User: The target is a Rieske domain-containing protein from Nitrospina sp.

Target sequence: MPEHIVGKTSDIDEGTGKTFTIEGQTIAVFNKSGEIFAIEDTCKHKGGSLGEGELDGDTITCPLHGWQYNITNGECLMNPQVKIKNFPVKVENGEISVEV

Starting antibody Fv, numbered sequentially along each chain: VH: QVQLVESGGGVVQPGGSLRLSCAASGFTFIEHFMHWVRQVPGKGLEWVAIIFRRSGNQYYADSVQGRFTISRDNSKKTLFLRMNSLRAEDTAVYYCAKGIKNSMVLDYWGQGTLVTVSS VL: DIQMTQSPSTLSASVGDRVTITCRASQGINDQLAWYQQKPGKAPKLLIYKASNLASGVPSRFSGSGSGTEFTLTITSLQPEDFATYYCQQYFDGPTFGQGTKVEIK

This is the structural model for those sequences.
């Protein structure tokens, strides 16, 4: 899987996320206490943007109808049969790269 | 001790507007999702709206979408519900409720305020 | 919306009885279910969340079980303060409540 540079860690405040488009795919990238995580941005419930949601610990809450995912593994807390893809992340010299 | 106190209920005509308030104390208000739930007297419960800890994220039951607006003032520890285009079926006791952290599970409720929509 | 159906609607019982209330969801909700107690003129009080987790301060005579579409609230030895109306609530989707079960003195 090719790596894509999406930005700098300074672009994402601690406890928040941002949505990036990489080759037509939307990826949500989160800064949890200096650690960077990446998951698919589109909530499987009704299509809300997880990068625009609210992060609490490992849990991201979708802004549309409140479905929740673990950002470390993409698992849905509401339905264990639902999992969104999580992506490997590298941080080098403050730059974030994601393997899509 | 967690305390939620609703106010602003009353009698209003169909098509009218009303604003409910909920004063919160005894917990860190900004760390919790806040909700409105209503109950027609003698009937069951209906969830109405949620607002996330930050005032920009909110959603509503289909029955009130487009007519009601939830908001919060974190500095004043106050939750609001502005109700427009009121209908007879909106008649209910309205409860302010606190979520467990950022969830839909409501661990503390106020005592409610009555809204009556009547000609 | 996910419809929640409780049974029975009304239950007559005596102090010391074991009572069981059932809640059924119109679709699978995994374990995303809460139970509330409401006494006349009072706000609801949380009893159980995540189908079986006892909320803080709730007596151990209350328990919850189930997953998927069928859930049960059990009171193993009914006390005078337990005469109330009980509601289930799913939070898998936009929250909805069951219609309630009134537990009355026999």
């Amino acid at each position: 899987m090719p790596e894509h540079i999406v930005g700098k860690t300074s672009d994402i405040d601690e406890g928040t996320g941002k949505t990036f488009t990489i080759e037509g795919q939307t990826i949500a990238v989160f800064n949890k206490s200096g650690e960077i995580f990446a998951i698919e941005d589109t909530c499987k419930h009704k299509g809300g943007s997880l990068g625009e949601g609210e992060l609490d610990g490992d849990t991201i809450t979708c802004p549309l109808h409140g479905w929740q995912y673990n950002i470390t593994n993409g698992e849905c807390l509401m339905n264990p049969q639902v999992k969104i893809k999580n992506f490997p992340v590298k941080v080098e010299n403050g730059e974030i790269s994601v393997e899509v | 001790q967690v305390q939620l106190v609703e106010s602003g209920g009353g009698v209003v005509q169909p098509g009218g507007s009303l604003r409910l308030s909920c004063a919160a104390s005894g917990f860190t208000f900004i760390e919790h999702f806040m909700h409105w739930v209503r109950q027609v007297p003698g009937k069951g419960l209906e969830w109405v709206a949620i607002i996330f800890r930050r005032s920009g994220n909110q959603y509503y039951a289909d029955s009130v979408q487009g007519r009601f607006t939830i908001s919060r003032d974190n500095s004043k520890k106050t939750l609001f519900l502005r109700m427009n285009s009121l209908r007879a079926e909106d008649t209910a006791v309205y409860y302010c409720a606190k979520g467990i952290k950022n969830s839909m599970v409501l661990d503390y409720w106020g005592q409610g305020t009555l809204v009556t929509v009547s000609s | 919306d996910i419809q929640m159906t409780q049974s029975p609607s009304t239950l007559s019982a005596s102090v010391g009885d074991r009572v069981t209330i059932t809640c059924r969801a119109s679709q699978g909700i995994n374990d995303q279910l809460a139970w509330y107690q409401q006494k006349p003129g009072k706000a609801p009080k949380l009893l159980i969340y995540k189908a079986s987790n006892l909320a803080s301060g709730v007596p151990s005579r209350f328990s919850g079980s189930g997953s998927g579409t069928e859930f049960t609230l059990t009171i193993t030895s009914l006390q005078p303060e337990d005469f109330a109306t009980y509601y289930c609530q799913q939070y898998f989707d936009g929250p909805t409540f069951g219609q309630g079960t009134k537990v009355e003195i026999k």

All structures and binding outcomes here are predictions, not measurements.

With H: and L: marking the heavy and light chains and target residues unprefixed, what happens with H:Arg53 to Lys and H:Tyr59 to Ala?

Model: This variant ranks far lower than the start, and no reliable pose is predicted. Both positions lie in CDR-H2. The arginine forms a salt bridge with Glu54, while the tyrosine rests against the target loop at Leu64 and His65. Lysine keeps the charge, but alanine removes the whole ring, which may be the costlier change.

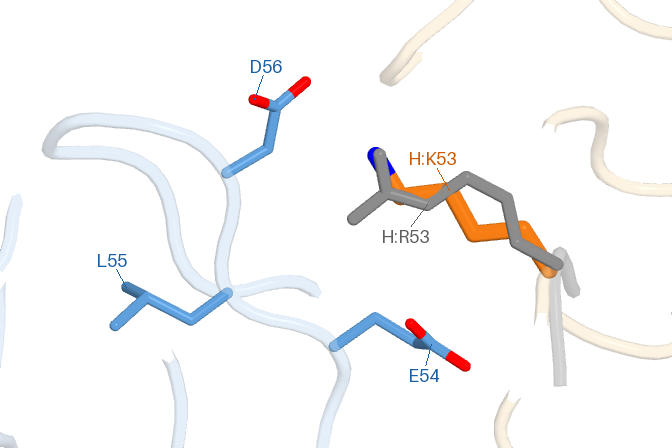
H:Arg53 to Lys near Glu54, Leu55 and Asp56, with the old side chain gray, the new one orange and target residues blue. Here and below, any dashes link polar atoms that lie close in one sampled model; some don't hold up in repeat predictions, and the text doesn't count them.

User: What about H:Arg53 to Leu with L:Asn30 to Leu?

Model: It underperforms the start badly in silico, with no trustworthy pose. Leucine can neither pair with acidic Glu54 nor replace the hydrogen bonds that L:Asn30, in CDR-L1, makes to Asn79 and the Met78 backbone. Either polar loss could be responsible.

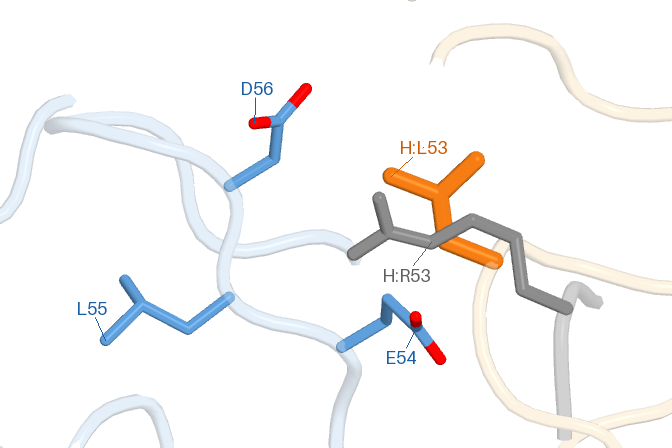
H:Arg53 to Leu beside Glu54, Leu55 and Asp56.

User: And H:Phe52 to Leu with L:Asp93 to Asn?

Model: The pair ranks far lower, and its placement is uncertain. The CDR-H2 phenylalanine lies across Glu54, Thr61, Cys62 and Pro63, a patch that leucine may cover less well. In CDR-L3, asparagine also removes a negative charge beside His45.

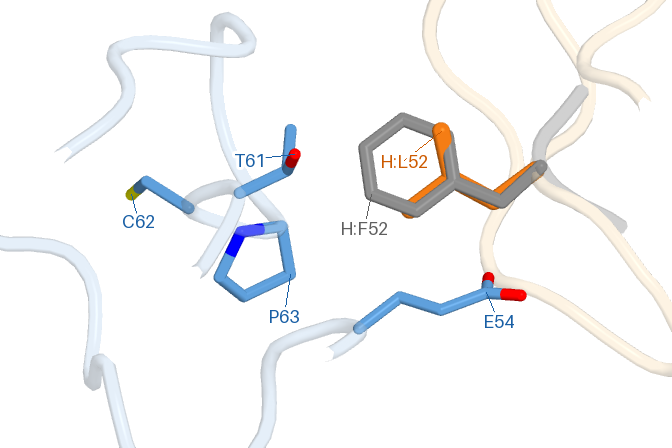
H:Phe52 to Leu near Glu54, Thr61, Cys62 and Pro63, with the variant laid onto the earlier pose.

User: How do H:Phe33 to Val and H:Tyr59 to Trp fare?

Model: They rank far below the start, without a dependable pose. Valine may be too short to reach Thr61 from CDR-H1 as phenylalanine does, and tryptophan may sit differently against Leu64 and His65. Their effects cannot be separated.

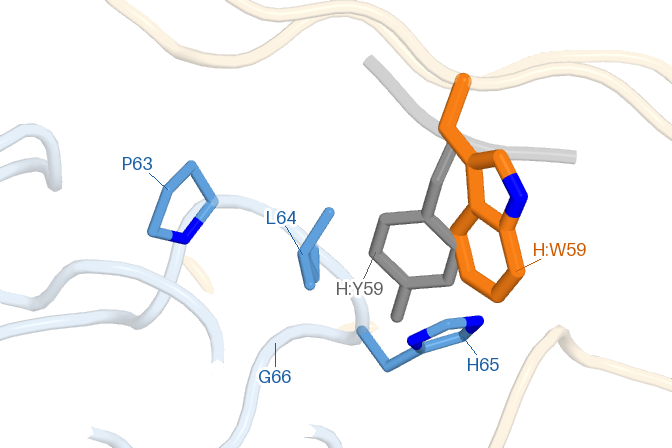
H:Tyr59 to Trp beside Pro63, Leu64, His65 and Gly66.

User: What do H:Met104 to Lys and L:Phe92 to Tyr do?

Model: This variant outperforms the start in silico and becomes the best design so far. In CDR-H3, methionine only grazes His65 and Gly66, whereas lysine hydrogen-bonds to the His65 backbone. In CDR-L3, tyrosine keeps the packing and backbone hydrogen bond with Trp67, adds packing on Met78 and Asn79, and hydrogen-bonds to Asn79. Both mutations supply a polar tip where the target offers a partner, which plausibly outweighs H:Asn102 no longer packing against Asp56.

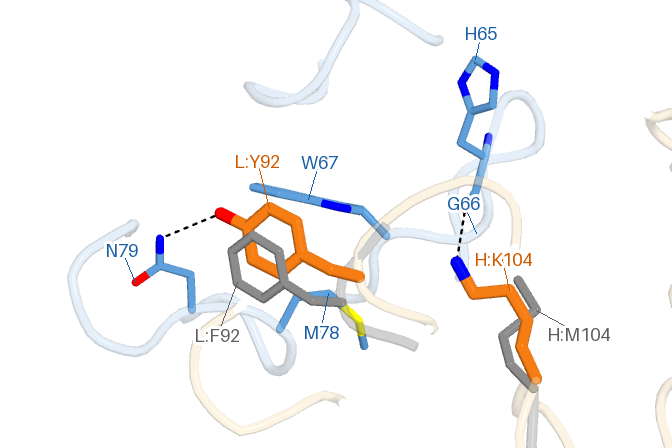
L:Phe92 to Tyr and H:Met104 to Lys with His65, Gly66, Trp67, Met78 and Asn79.

User: Building on that, what about H:Arg53 to Lys with H:Ser55 to Thr?

Model: It ranks higher, so both mutations join the best design so far. Lysine keeps the salt bridge to Asp56 that arginine makes in this background, along with the backbone hydrogen bond to Glu54. It gives up the Glu54 salt bridge and a hydrogen bond to the Leu55 backbone. Threonine holds Glu54 just as serine does. The contacts do not explain the gain, but lysine's success here points to H:Ala59 as the likelier problem in the first variant.

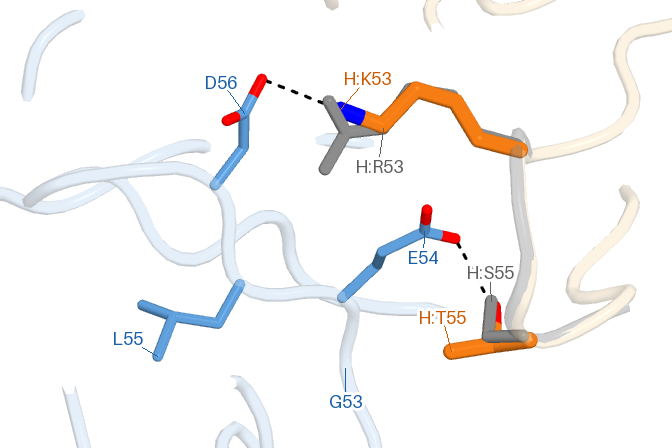
H:Arg53 to Lys and H:Ser55 to Thr beside Gly53, Glu54, Leu55 and Asp56.

User: What about H:Asn57 to Ser, H:Tyr59 to Thr and H:Asn102 to Pro together?

Model: They fall far below the best design so far in the ranking. Serine loses the CDR-H2 hydrogen bond to the Glu52 backbone and hardly reaches Pro63. Threonine bonds to the Leu64 backbone but loses the ring's packing and its bond to His65. Proline, in CDR-H3, keeps the backbone bond to Gln68 while letting go of Asp56. The combined loss of contact probably matters.

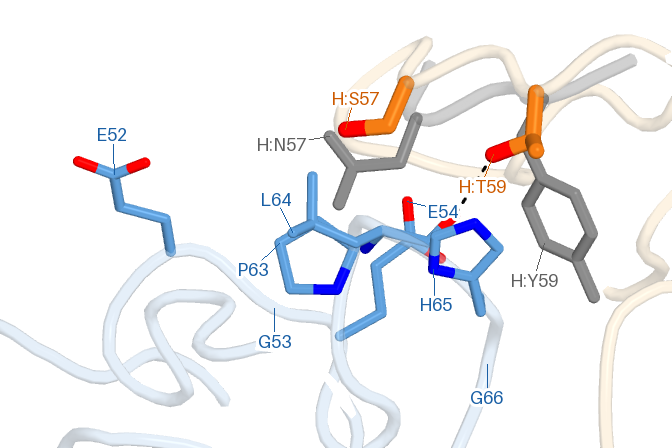
H:Tyr59 to Thr and H:Asn57 to Ser near Glu52 to Glu54 and Pro63 to Gly66.

User: How about H:Tyr59 to Phe, H:Lys101 to Arg and L:Gly94 to Pro?

Model: The trio outperforms the best design so far in silico and is carried forward. Phenylalanine loses the hydrogen bond to the His65 backbone but extends its packing to Gly66, suggesting that the ring matters more than the hydroxyl. Proline adds packing on His65 and may stiffen CDR-L3. In CDR-H3, neither lysine nor arginine makes a lasting target contact here. Elsewhere, L:Asp93 stops packing on His45, and a close approach between the like charges of H:Glu31 and Asp56 disappears.

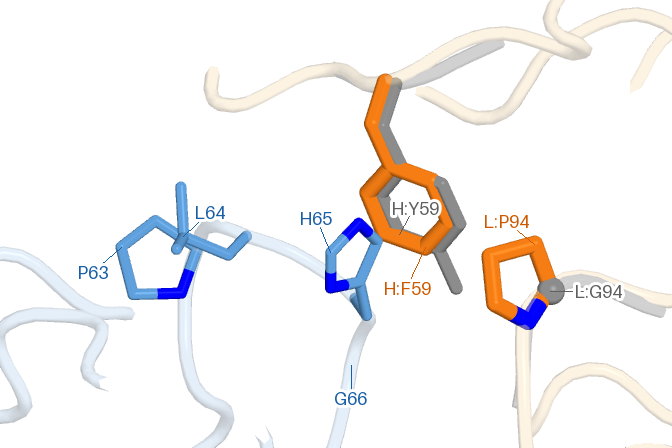
H:Tyr59 to Phe and L:Gly94 to Pro around Pro63, Leu64, His65 and Gly66.

User: What happens with H:Phe33 to Ala and L:Tyr92 to Lys?

Model: The result ranks far lower and has no convincing pose. Two aromatic rings go at once, one against Thr61 and the other against Trp67, Met78 and Asn79. A methyl group and a flexible charged chain are probably poor substitutes on these surfaces.

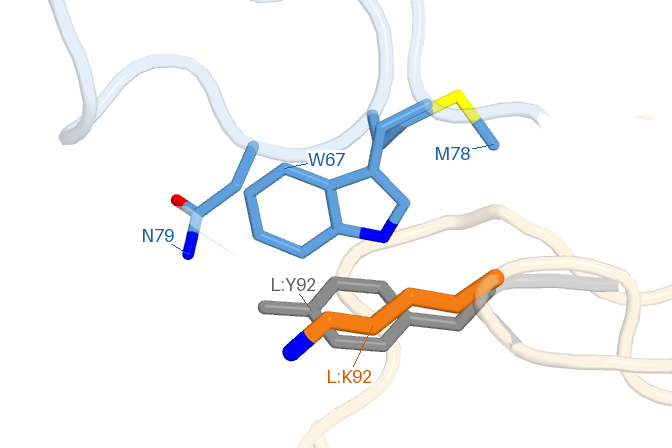
L:Tyr92 to Lys near Trp67, Met78 and Asn79, with the variant laid onto the earlier pose.

User: And H:Asn57 to Gln with H:Lys104 to Asn?

Model: In silico, this underperforms by a wide margin. Glutamine still touches Pro63 but loses the Glu52 backbone bond, and the shorter asparagine at H:104 no longer reaches His65. H:Phe52 also loses Cys62 and Pro63, and H:Phe59 loses Gly66. These polar side chains may need the proper length to keep the nearby rings seated.

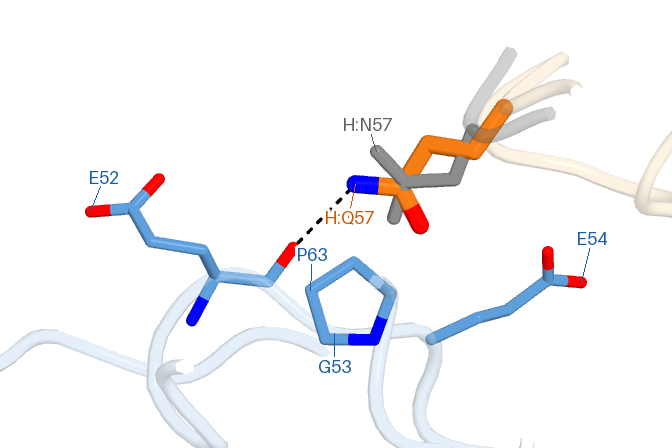
H:Asn57 to Gln beside Glu52, Gly53, Glu54 and Pro63.

User: What about H:Phe52 to Asp, H:Phe59 to Trp and L:Tyr91 to Phe?

Model: This variant ranks much lower. Aspartate abandons Thr61, Cys62 and Pro63 and puts a negative charge next to Glu54, a likely source of repulsion. Tryptophan gains packing on Pro63 and backbone contacts through hydrogen bonds to Pro63 and Leu64, but H:Lys104 loses its bond to His65. Either ring at L:91, in CDR-L3, only brushes Met78.

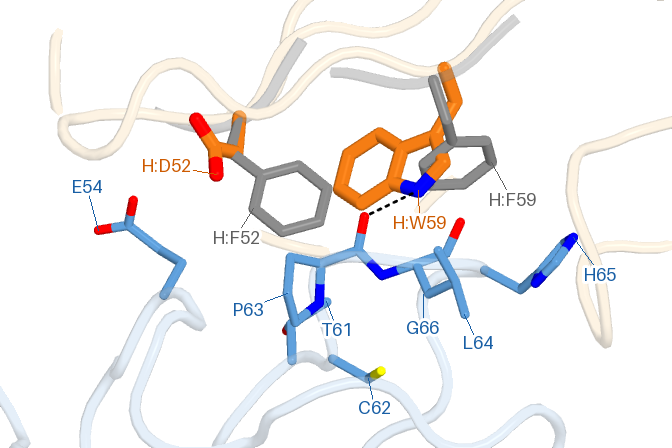
H:Phe59 to Trp and H:Phe52 to Asp with Glu54 and Thr61 to Gly66.

User: How does H:Thr55 to Ser with L:Asn30 to Arg compare?

Model: It ranks far lower than the best design so far. Serine preserves the Glu54 contacts. Arginine lies against Asn79 and Pro80 but loses asparagine's hydrogen bond to the Met78 backbone. That loss is the more visible explanation, although the return to serine could also contribute.

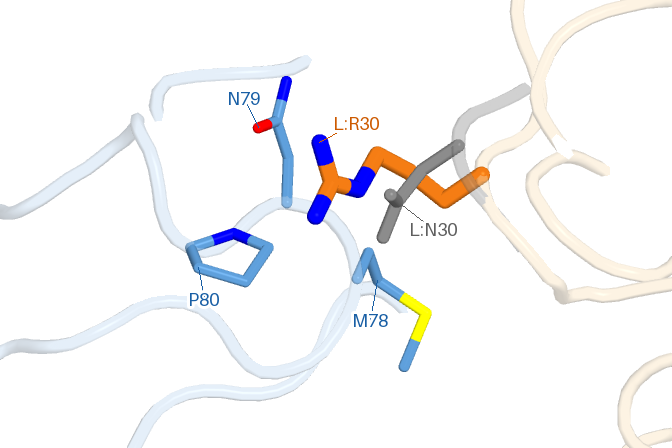
L:Asn30 to Arg beside Met78, Asn79 and Pro80.

User: What do H:Phe59 to Thr and L:Asp93 to Tyr give?

Model: They underperform heavily in silico, leaving the pose unresolved. Threonine probably cannot cover Leu64, His65 and Gly66 as the ring does, and bulky tyrosine replaces an aspartate that by now hydrogen-bonds to His45.

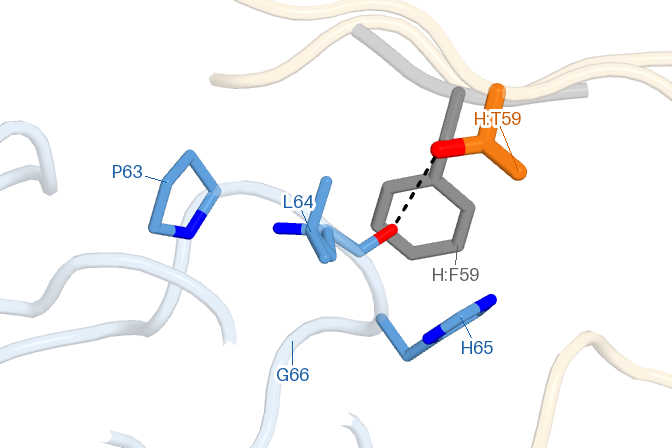
H:Phe59 to Thr near Pro63, Leu64, His65 and Gly66.

User: And H:Arg54 to His with H:Thr55 to Tyr?

Model: The ranking drops sharply. Both CDR-H2 residues hold the target's Glu54. Histidine keeps the backbone hydrogen bond but loses the salt bridge, while tyrosine loses all of threonine's contacts. The tight turn around this carboxylate seems to suit a small hydroxyl side chain with a positive neighbor.

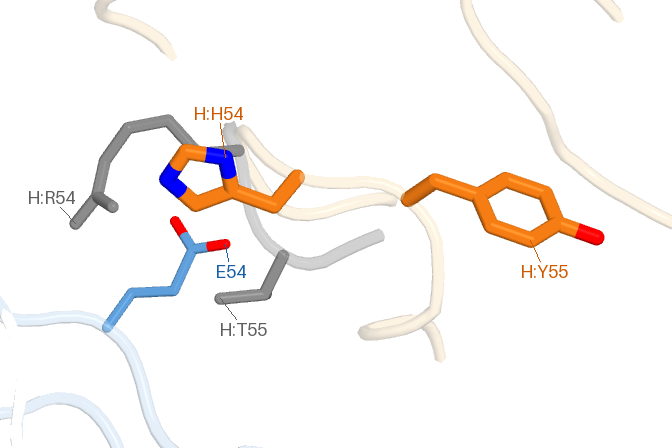
H:Thr55 to Tyr and H:Arg54 to His beside Glu54, with the old binder laid onto the new pose.

User: What about H:Gly99 to Asp and H:Asn102 to Ser?

Model: This CDR-H3 pair ranks higher and becomes the best design so far. Serine gives up asparagine's contacts with Asp56, keeps the backbone bond to Gln68 and adds another hydrogen bond to it. Neither residue at H:99 touches the target consistently, so any contribution from aspartate is presumably indirect, perhaps through loop shape.

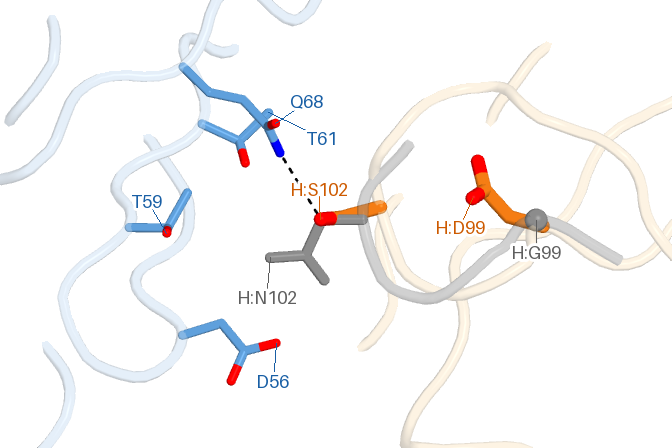
H:Asn102 to Ser and H:Gly99 to Asp near Asp56, Thr59, Thr61 and Gln68.

User: How do H:Asn57 to Phe and H:Ser102 to Asn fare?

Model: They underperform the best design so far in silico. Phenylalanine packs against Glu52 and Pro63 but cannot make the hydrogen bond to the Glu52 backbone. Asparagine at H:102 retains only the backbone bond to Gln68, and H:Arg101 loses a salt bridge it has formed with Asp56. The added packing apparently does not repay these polar losses.

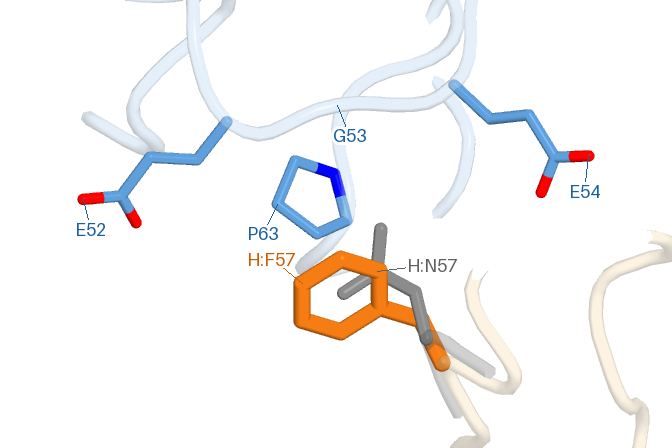
H:Asn57 to Phe beside Glu52, Gly53, Glu54 and Pro63.

User: What happens with H:Phe52 to Arg and L:Asp93 to Thr?

Model: The variant ranks far lower, and no pose is predicted with confidence. Arginine could in principle pair with Glu54, but may fit Thr61, Cys62 and Pro63 less well than a flat ring. Threonine also removes the carboxylate facing His45.

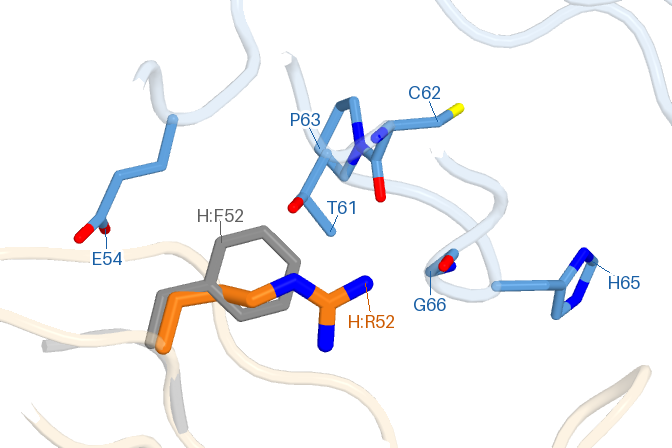
H:Phe52 to Arg near Glu54, Thr61, Cys62, Pro63, His65 and Gly66, with the variant laid onto the earlier pose.

User: And H:Phe33 to Lys, H:Phe59 to Glu and H:Ser102 to Lys?

Model: Together they rank far lower, with no reliable placement. Charged chains replace the rings on Thr61 and the His65 loop, where burying a charge is likely costly. A long lysine also displaces the compact serine at Gln68.

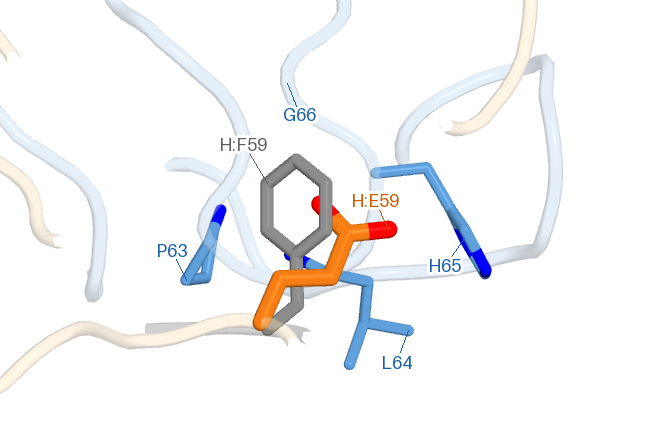
H:Phe59 to Glu beside Pro63, Leu64, His65 and Gly66.

User: Which design comes out best overall, and what does this target want?

Model: The best carries H:Arg53 to Lys, H:Ser55 to Thr, H:Tyr59 to Phe, H:Gly99 to Asp, H:Lys101 to Arg, H:Asn102 to Ser, H:Met104 to Lys, L:Phe92 to Tyr and L:Gly94 to Pro. It ranks far higher than the start, with a confidently predicted interface.

Its sequence is: VH: QVQLVESGGGVVQPGGSLRLSCAASGFTFIEHFMHWVRQVPGKGLEWVAIIFKRTGNQFYADSVQGRFTISRDNSKKTLFLRMNSLRAEDTAVYYCAKDIRSSKVLDYWGQGTLVTVSS VL: DIQMTQSPSTLSASVGDRVTITCRASQGINDQLAWYQQKPGKAPKLLIYKASNLASGVPSRFSGSGSGTEFTLTITSLQPEDFATYYCQQYYDPPTFGQGTKVEIK

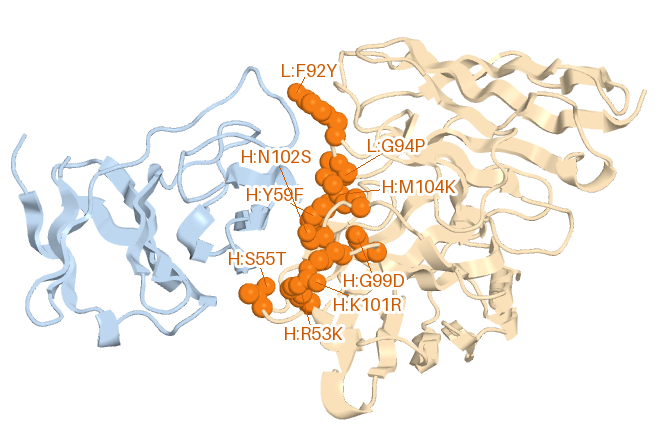
The final complex, with the target pale blue, the binder pale orange and side chains that differ from the start as orange spheres.

Every mutation is tested in combination, so individual preferences are inferences. The predictions favor aromatic rings at the core: H:Phe33 on Thr61, H:Phe52 across Thr61 to Pro63, H:Phe59 on Leu64 to Gly66, and L:Tyr92 on Trp67, Met78 and Asn79. L:Pro94 adds packing on His65.

Along the acidic strand, they favor positive H:Lys53 and H:Arg101 facing Asp56, with H:Arg54 and small H:Thr55 around Glu54. Elsewhere they favor hydrogen-bonding side chains of suitable reach: H:Asn57, H:Lys104 and L:Asn30 for the backbones of Glu52, His65 and Met78, H:Ser102 for Gln68, and L:Asp93 for His45.

They disfavor replacing the core rings with small or charged residues, placing an acid against Glu54, and trading well-placed hydrogen bonds for bulk.